# Designing a minibinder against a bacterial DUF4240 domain-containing protein

This site on a bacterial DUF4240 domain-containing protein poses a problem of mixed chemistry. Its helices and loops present charged side chains and amides alongside tryptophan, valine, proline and leucine. A binder has to cover nonpolar surface without stripping water from polar groups and leaving them unpaired.

Target sequence: MKPKKMLDDNLFWEVINKIDWTKQDDEDRMNLAIEFLSKKKVSEIKQFQENLSYKLYQLDTKEHAKNIGEESFKNEETHFSVDYFLYVRCCVIANGKEVFENTLNNSKQMPKDLDFEPLIYLAEQAYEKRMNKELEYDTGCDYETYSNIKGWE

Starting minibinder, 82 residues: SQELVDSLEEQLEPLKQGLRSGTIPRNEAVSRAFALGAATVAAIEAEGKAKGESPEEVEALKDEAYLAVNKVTIPPRLLLDN

Structure prediction before any mutation:
């Protein structure tokens, strides 16, 4: 898979850095990031989603899946939650550029028994806030678990 | 050895406290935590080879080191602990 045009990486991480970890619920944690992205061009909201999808795709590997704690991938015969793994990968990205880069290059750095589902909705929520309708955008790179075929060989 | 992991945890504690109090910028704490972890993992590997430890023993110690680093680099631990 190849990504479509992605948001400038510095701006991508600027959006991510608006996530407020001092808040106790997910809506409050995400509010500033959603607001910040909602003020960008519609094309930039879509390009944020594309960049996020590509980063999630890069983390979609068997070796990363083996290092997420109790729910780690074991083998094809054991249950493995594809949605949970997606949300663990979201957690990696939500915690910033350095965490993402170090974890991408060392699967042992994956968070253990931690996830952050709210990240996957960020562009949709920013778009809806700006345009008062649902985002309809198909990414070139698919973020769903197992989409990175090479990472699961 | 467990001593290497214990030393790592001691060195990471000021970074945790600085993050909690806001006296250390997050990216500085994350960078220092990764550096401390990498040095500790290298020391665990070197010690294990020198002492003839099994791969399983070495990997268990490395996993403990990675978990200790995670507690600094992945602040959503507060999401689970609170």
């Amino acid at each position: 898979m190849k990504p479509k045009k992605m948001l400038d990486d510095n701006l991508f991480w600027e959006v991510i850095n608006k996530i407020d970890w001092t808040k106790q619920d997910d809506e409050d944690r995400m509010n500033l990031a959603i607001e910040f992205l909602s003020k960008k061009k519609v094309s930039e909201i879509k390009q944020f989603q594309e960049n996020l999808s590509y980063k999630l795709y890069q983390l979609d590997t068997k070796e990363h899946a083996k290092n997420i704690g109790e729910e780690s991938f074991k083998n094809e015969e054991t249950h493995f939650s594809v949605d949970y793994f997606l949300y663990v990968r979201c957690c990696v990205i939500a915690n910033g550029k350095e965490v993402f880069e170090n974890t991408l290059n060392n699967s042992k750095q994956m968070p253990k028994d931690l996830d952050f589902e709210p990240l996957i909705y960020l562009a949709e929520q920013a778009y809806e806030k700006r345009m008062n309708k649902e985002l309809e955008y198909d990414t070139g790179c698919d973020y769903e678990t197992y989409s990175n075929i090479k990472g699961w060989e | 050895s467990q001593e290497l992991v214990d030393s790592l945890e001691e060195q990471l504690e000021p970074l945790k406290q600085g993050l909690r109090s806001g006296t250390i910028p997050r990216n500085e704490a994350v960078s220092r935590a990764f550096a401390l972890g990498a040095a500790t993992v290298a020391a665990i590997e070197a010690e294990g080879k020198a002492k003839g430890e099994s791969p399983e023993e070495v990997e268990a110690l490395k996993d403990e080191a990675y978990l200790a680093v995670n507690k600094v680099t992945i602040p959503p631990r507060l999401l689970l602990d609170n």

All structures and binding outcomes here are computed, and none has been measured. Each variant is built on the current lead and compared with it, beginning with the starting design.

## 1. L79Q

Binding to the target under L79Q is predicted to be preserved. Neither leucine nor glutamine makes a lasting target contact from this position in binder helix 4, which may be why the added polarity matters little. The starting design remains the lead.

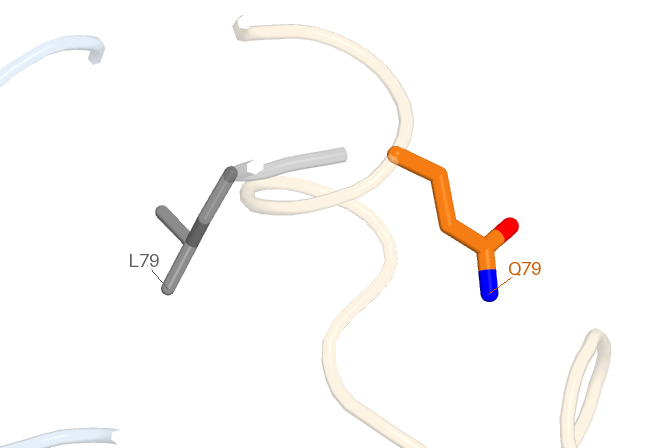
L79Q with the old binder laid onto the new pose, the old side chain gray and the new one orange; target residues, blue in close-ups, are too distant to appear here. Each close-up shows one of several predicted models, with close polar atoms joined by dashes; some don't hold up in repeat predictions, and the text doesn't count them.

## 2. Y66D and P76Y

In a word, the prediction for Y66D with P76Y is worse. Tyr66 in binder helix 3 lies against target Lys108 and Gln109, while Pro76 in helix 4 has no regular partner. The variant cannot be placed reliably on the target. Trading an aromatic ring for a short acid may contribute, but either change could be responsible, and both are dropped.

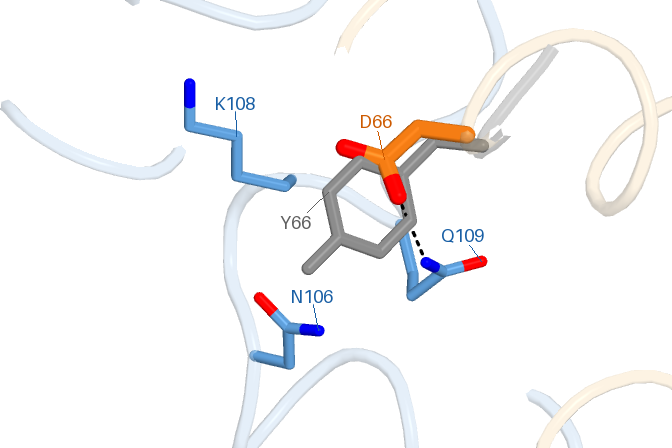
Y66D with target Asn106, Lys108 and Gln109.

## 3. F34S and R77D

The F34S and R77D variant is classed as affinity-lowering in the prediction. Phe34 in binder helix 2 covers target Glu98, Val99, Asn102 and Gln109, whereas Arg77 in helix 4 has no persistent contact in this lead. No dependable binding arrangement emerges. Serine is probably too small to replace the ring, although the charge reversal may also matter. Neither change is kept.

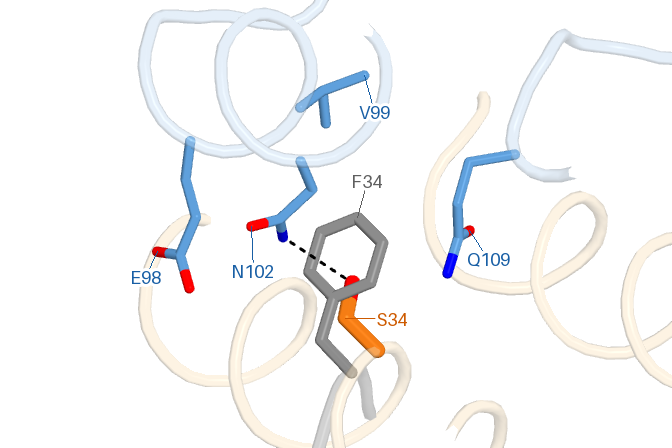
F34S with target Glu98, Val99, Asn102 and Gln109.

## 4. E47D and P76L

Predicted binding improves under E47D and P76L. Position 47 in binder helix 2 has no lasting contact with either acid in place. In helix 4, Leu76 reaches target Leu114, which proline did not, while binder Leu67 loses target Lys112 and binder Ile74 loses Leu114. The nonpolar leucine pairing is a plausible source of the gain, though it is not tested alone. Both changes enter the current lead.

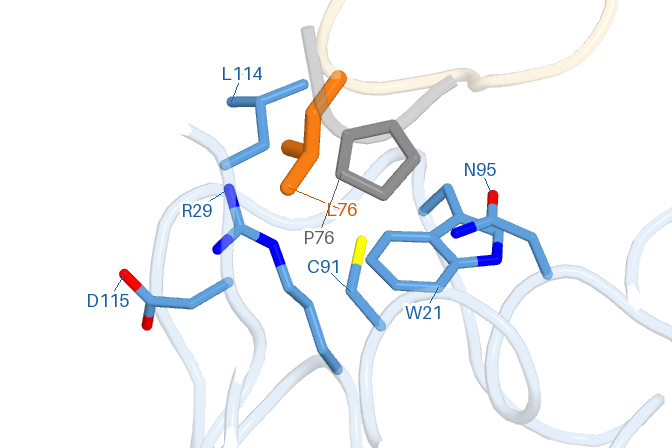
P76L with target Trp21, Leu114 and nearby residues.

## 5. F34M and R77K

Summed up briefly, the forecast for F34M with R77K is far worse. In the current lead, binder Phe34 covers the target patch around Val99, and binder Arg77 now hydrogen-bonds to the backbone of target Lys112 and rests on Leu114. The replacements keep nonpolar character and positive charge, yet the variant finds no convincing placement. Shape may matter at either position, and the lead stands.

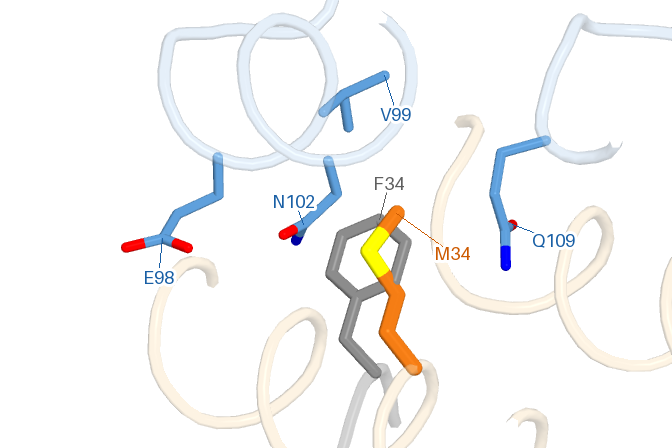
F34M with target Glu98, Val99, Asn102 and Gln109.

## 6. S31T and D63E

The S31T and D63E variant is modelled as affinity-preserving. In binder helix 2, Thr31 only grazes target Glu98, as serine did. In helix 3, Glu63 loses aspartate's salt bridge to target Lys108, suggesting that this pairing is dispensable. Elsewhere, target Glu98 exchanges binder Phe34 for Asn27 as a partner, and binder Tyr66 lets go of target Asn106. The lead is unchanged.

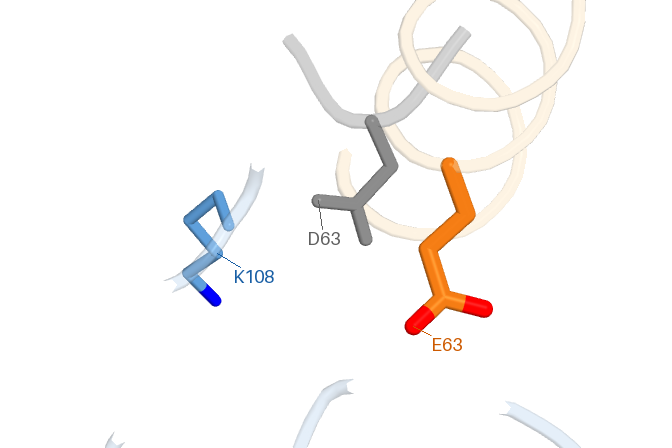
D63E with target Lys108.

## 7. Y66F and I74F

Binding is expected to hold steady under Y66F and I74F. Lacking the hydroxyl, binder Phe66 loses the hydrogen bond to target Asn106 but stays against Lys108 and Gln109. In the binder loop, Ile74 meets only target Asn95, while Phe74 also reaches Cys91, Val92, Val99, Pro111 and Leu114. This broader coverage brings the pair no net benefit, so neither change is adopted.

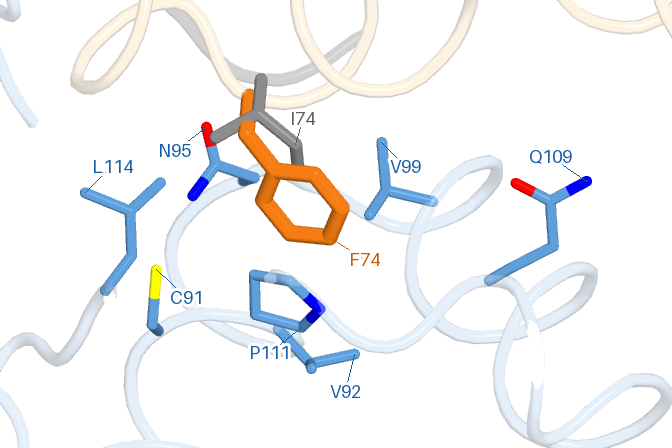
I74F with target Cys91, Val92, Asn95, Val99, Gln109, Pro111 and Leu114.

## 8. E9K and R77Y

The one-word prediction for E9K with R77Y is better. Position 9 in binder helix 1 has no regular target partner before or after. Binder Tyr77 keeps arginine's hydrogen bond to the target Lys112 backbone and its contact with Leu114, and adds packing against Pro111 and Lys112. A flat ring may suit this target loop, though the charge reversal could contribute too. Both changes join the current lead.

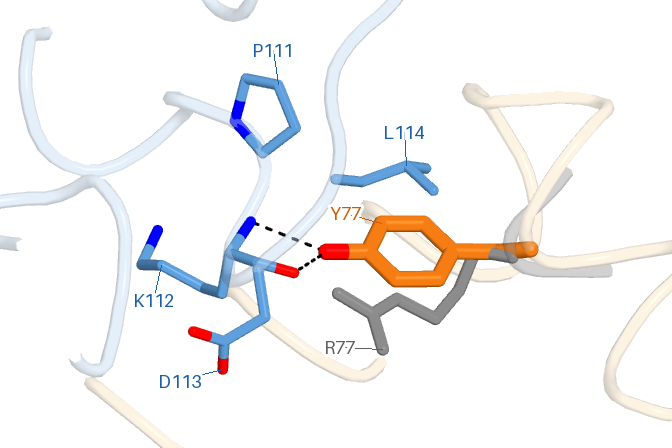
R77Y with target Pro111, Lys112, Asp113 and Leu114.

## 9. R26N and V69S

The R26N and V69S variant is computed to be strongly affinity-lowering. Arg26 in binder helix 2 hydrogen-bonds to the backbone of target Asn95, and Val69 in helix 3 just brushes target Gln109. The variant has no trustworthy bound structure. Asparagine may be too short for that bond, or serine may unsettle its helix. Both are discarded.

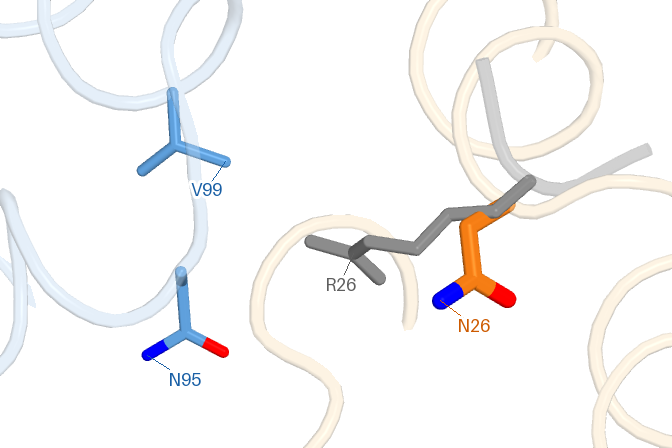
R26N with target Asn95 and Val99.

## 10. F34Q and N70T

Modelled binding is severely impaired under F34Q and N70T. The binder gives up both the Phe34 ring over target Val99 and Asn70 in helix 3, which hydrogen-bonds to the backbone of target Gln109. The new contacts are too uncertain to read. Replacing Phe34 again accompanies a loss, but again alongside another change. The lead stays.

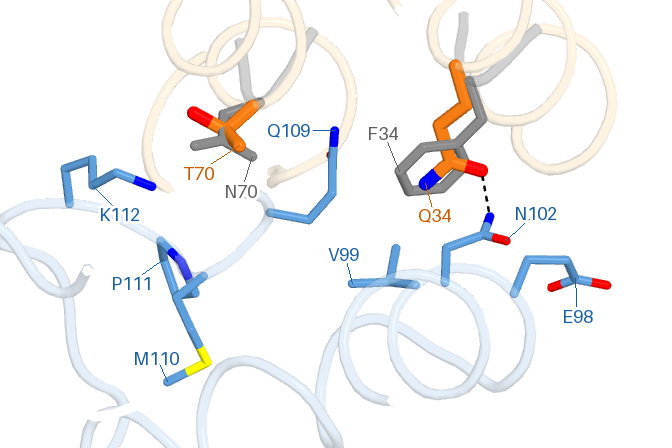
F34Q and N70T with target Glu98, Val99, Asn102 and Gln109 through Lys112.

## 11. N70W and L79I

Put briefly, N70W with L79I is predicted to be much worse. Binder Trp70 retains the bond to the target Gln109 backbone and spreads over Gln109, Met110 and Lys112, while binder Ile79 only skims target Trp21. The salt bridge from binder Asp63 to target Lys108 disappears, but variant 6 tolerates that loss. The contacts do not explain so large a drop, and neither change is kept.

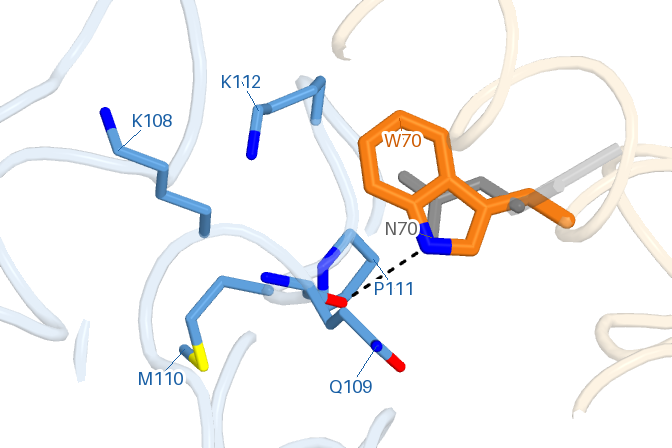
N70W with target Lys108 through Lys112.

## 12. N70L

Variant N70L is predicted to be affinity-preserving. Binder Leu70 exchanges the hydrogen bond to the target Gln109 backbone for packing against Met110, Pro111 and Lys112. The bond therefore seems replaceable, perhaps because nonpolar contact compensates. The current lead keeps Asn70.

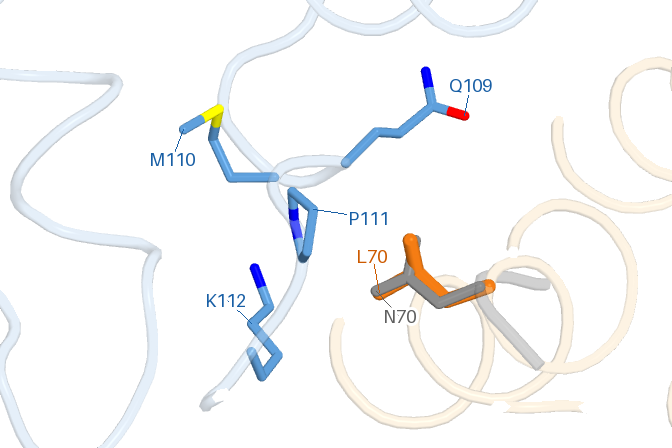
N70L with target Gln109, Met110, Pro111 and Lys112.

## 13. N70T and L76K

Binding under N70T and L76K is predicted to be impaired. Binder Thr70 touches target Gln109 without the backbone hydrogen bond. Binder Lys76 keeps leucine's contacts in this lead, target Trp21 and Leu114, and adds a bond to the Asp115 backbone. A charge beside nonpolar groups could be costly, as could a branched threonine within a helix. The pair is set aside.

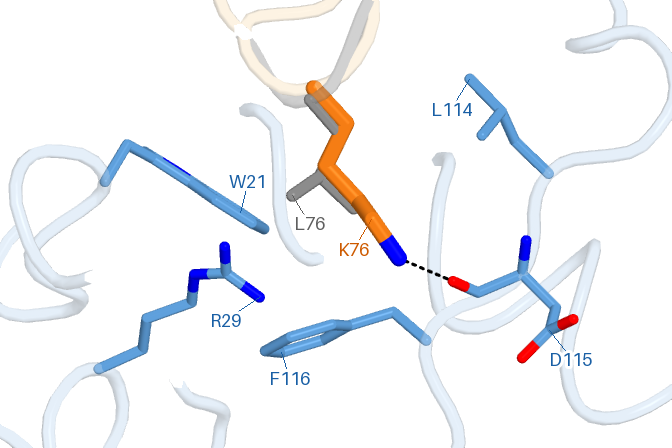
L76K with target Trp21, Arg29, Leu114, Asp115 and Phe116.

## 14. V30I and Y77F

A single word for the computed effect of V30I with Y77F is worse. In binder helix 2, Ile30 adds target Val99 to valine's contact with Glu98. Binder Phe77 holds only target Leu114, losing Pro111 and Lys112 along with the backbone bond, although binder Leu67 picks up Lys112. The tyrosine hydroxyl may help seat the ring, but crowding by isoleucine is also possible. The lead is retained.

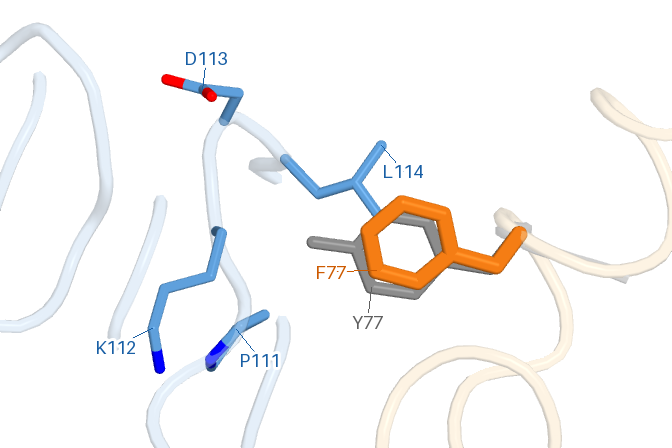
Y77F with target Pro111, Lys112, Asp113 and Leu114.

## 15. E59A and L79Y

The E59A and L79Y variant rates as affinity-preserving in the prediction. Ala59 in binder helix 3 cannot form glutamate's salt bridge to target Lys108, while binder Tyr79 settles against target Trp21, which leucine only grazed. The effects may both be small or may cancel. Neither change carries forward.

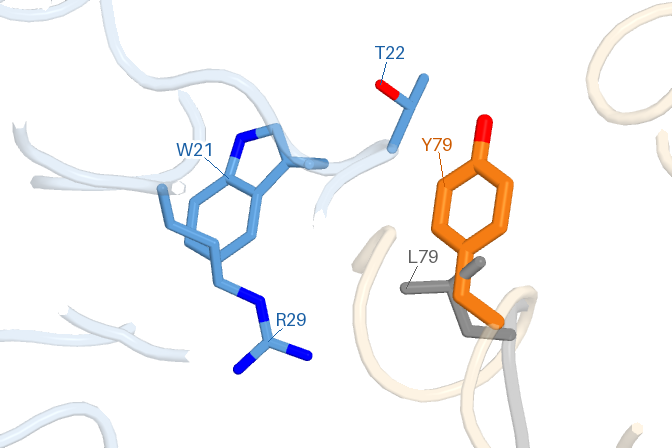
L79Y with target Trp21, Thr22 and Arg29.

## 16. F34T

Predicted binding falls sharply under F34T. Binder Thr34 touches and hydrogen-bonds to target Asn102 but no longer reaches Glu98, Val99 or Gln109, and binder Tyr77 slips off target Pro111. This change isolates position 34, and it suggests that a small polar side chain cannot make up for the ring's broad coverage. Phe34 stays in the lead.

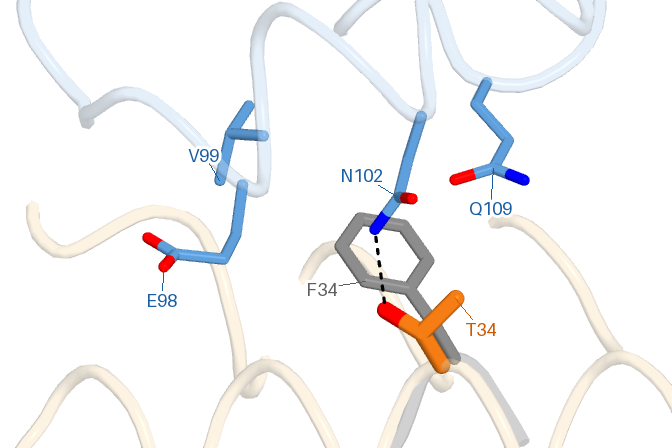
F34T with target Glu98, Val99, Asn102 and Gln109.

## 17. R20K

In a word, the expected effect of R20K is neutral. This position in binder helix 1 keeps its charge and has no persistent target contact either way. Binder Tyr77 loses target Pro111 here too, so that contact seems minor. The current lead is unchanged.

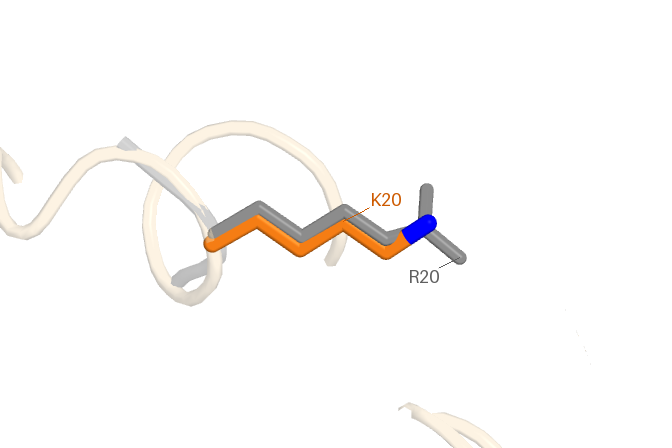
R20K, with no target residue near enough to be drawn.

## 18. P75N

Variant P75N is modelled as strongly affinity-enhancing. In binder helix 4, Asn75 keeps proline's contact with target Trp21 and adds hydrogen bonds to target Asn95 through both backbone and side chain. Proline has neither a backbone NH nor a polar side chain, so the gain plausibly comes from giving the target amide suitable partners. P75N enters the current lead.

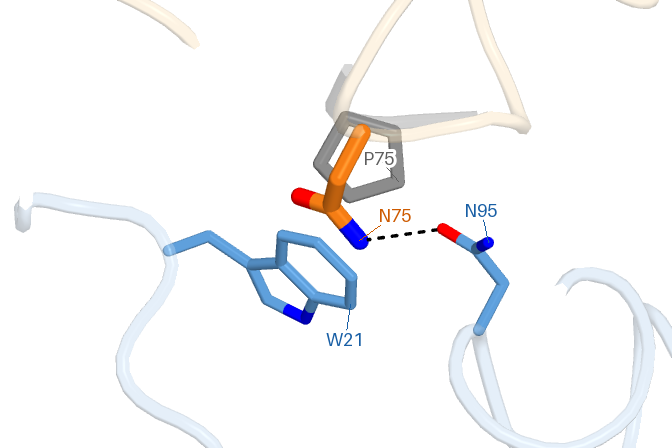
P75N with target Trp21 and Asn95.

## 19. Y66A and Y77R

Computed binding is preserved under Y66A and Y77R. Binder Ala66 keeps target Lys108 but loses Asn106 and Gln109. Binder Arg77 retains the bond to the target Lys112 backbone and the contact with Leu114, without tyrosine's packing on Lys112. Binder Lys62 and Asp63 now lean on target Lys108, and binder Val69 on target Gln109, which may compensate. Neither change is adopted.

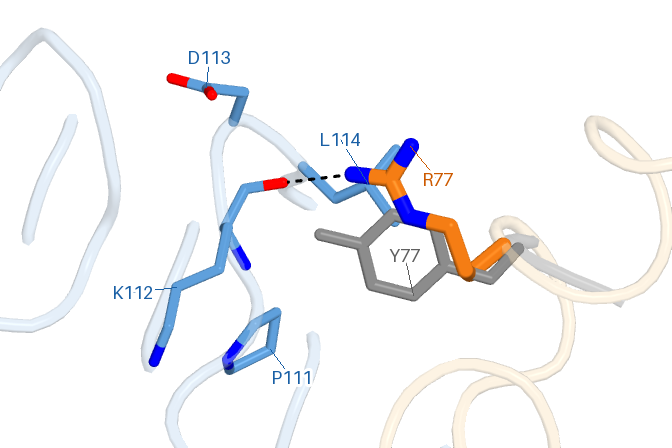
Y77R with target Pro111, Lys112, Asp113 and Leu114.

## The resulting design

The best design overall is variant 18, which carries E9K, E47D, P75N, P76L and R77Y. It is predicted to bind far better than the start, and its interface is modelled with confidence.

Final sequence: SQELVDSLKEQLEPLKQGLRSGTIPRNEAVSRAFALGAATVAAIEADGKAKGESPEEVEALKDEAYLAVNKVTINLYLLLDN

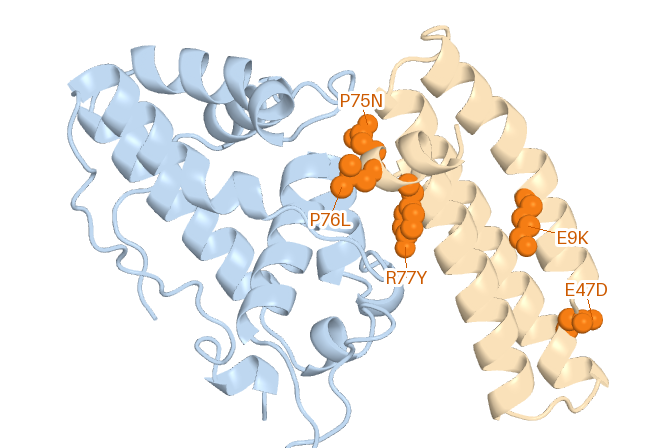
The whole final complex, with the target pale blue, the binder pale orange and side chains that differ from the start as orange spheres.

## What this target wants from a binder

The predictions most clearly favor phenylalanine at binder position 34, covering the target patch around Val99, and asparagine at binder position 75, hydrogen-bonding to target Asn95 beside Trp21. Single changes support both. Paired changes point less firmly to a nonpolar binder Leu76 against target Trp21 and Leu114, and to long hydrogen-bond donors that reach the target backbone: binder Arg26 for target Asn95, and binder Tyr77 for target Lys112. Arginine at 77 also serves in the last variant.

Binder helix 3 appears more adaptable. Position 70 accepts asparagine or leucine, position 66 tolerates phenylalanine or alanine in the pairs tried, and either salt bridge to target Lys108 can be lost in a variant with similar predicted binding.

The predictions argue against replacing binder Phe34 and, with the doubt that attends paired changes, against Asn26, Asp66, Thr70, Trp70, Lys76, and aspartate, lysine or phenylalanine at 77 in the binder. Extra bulk does not reliably help, even when it touches more of the target. What the predictions favor is well-fitted nonpolar cover together with hydrogen bonds to the target's Asn95 and loop backbone.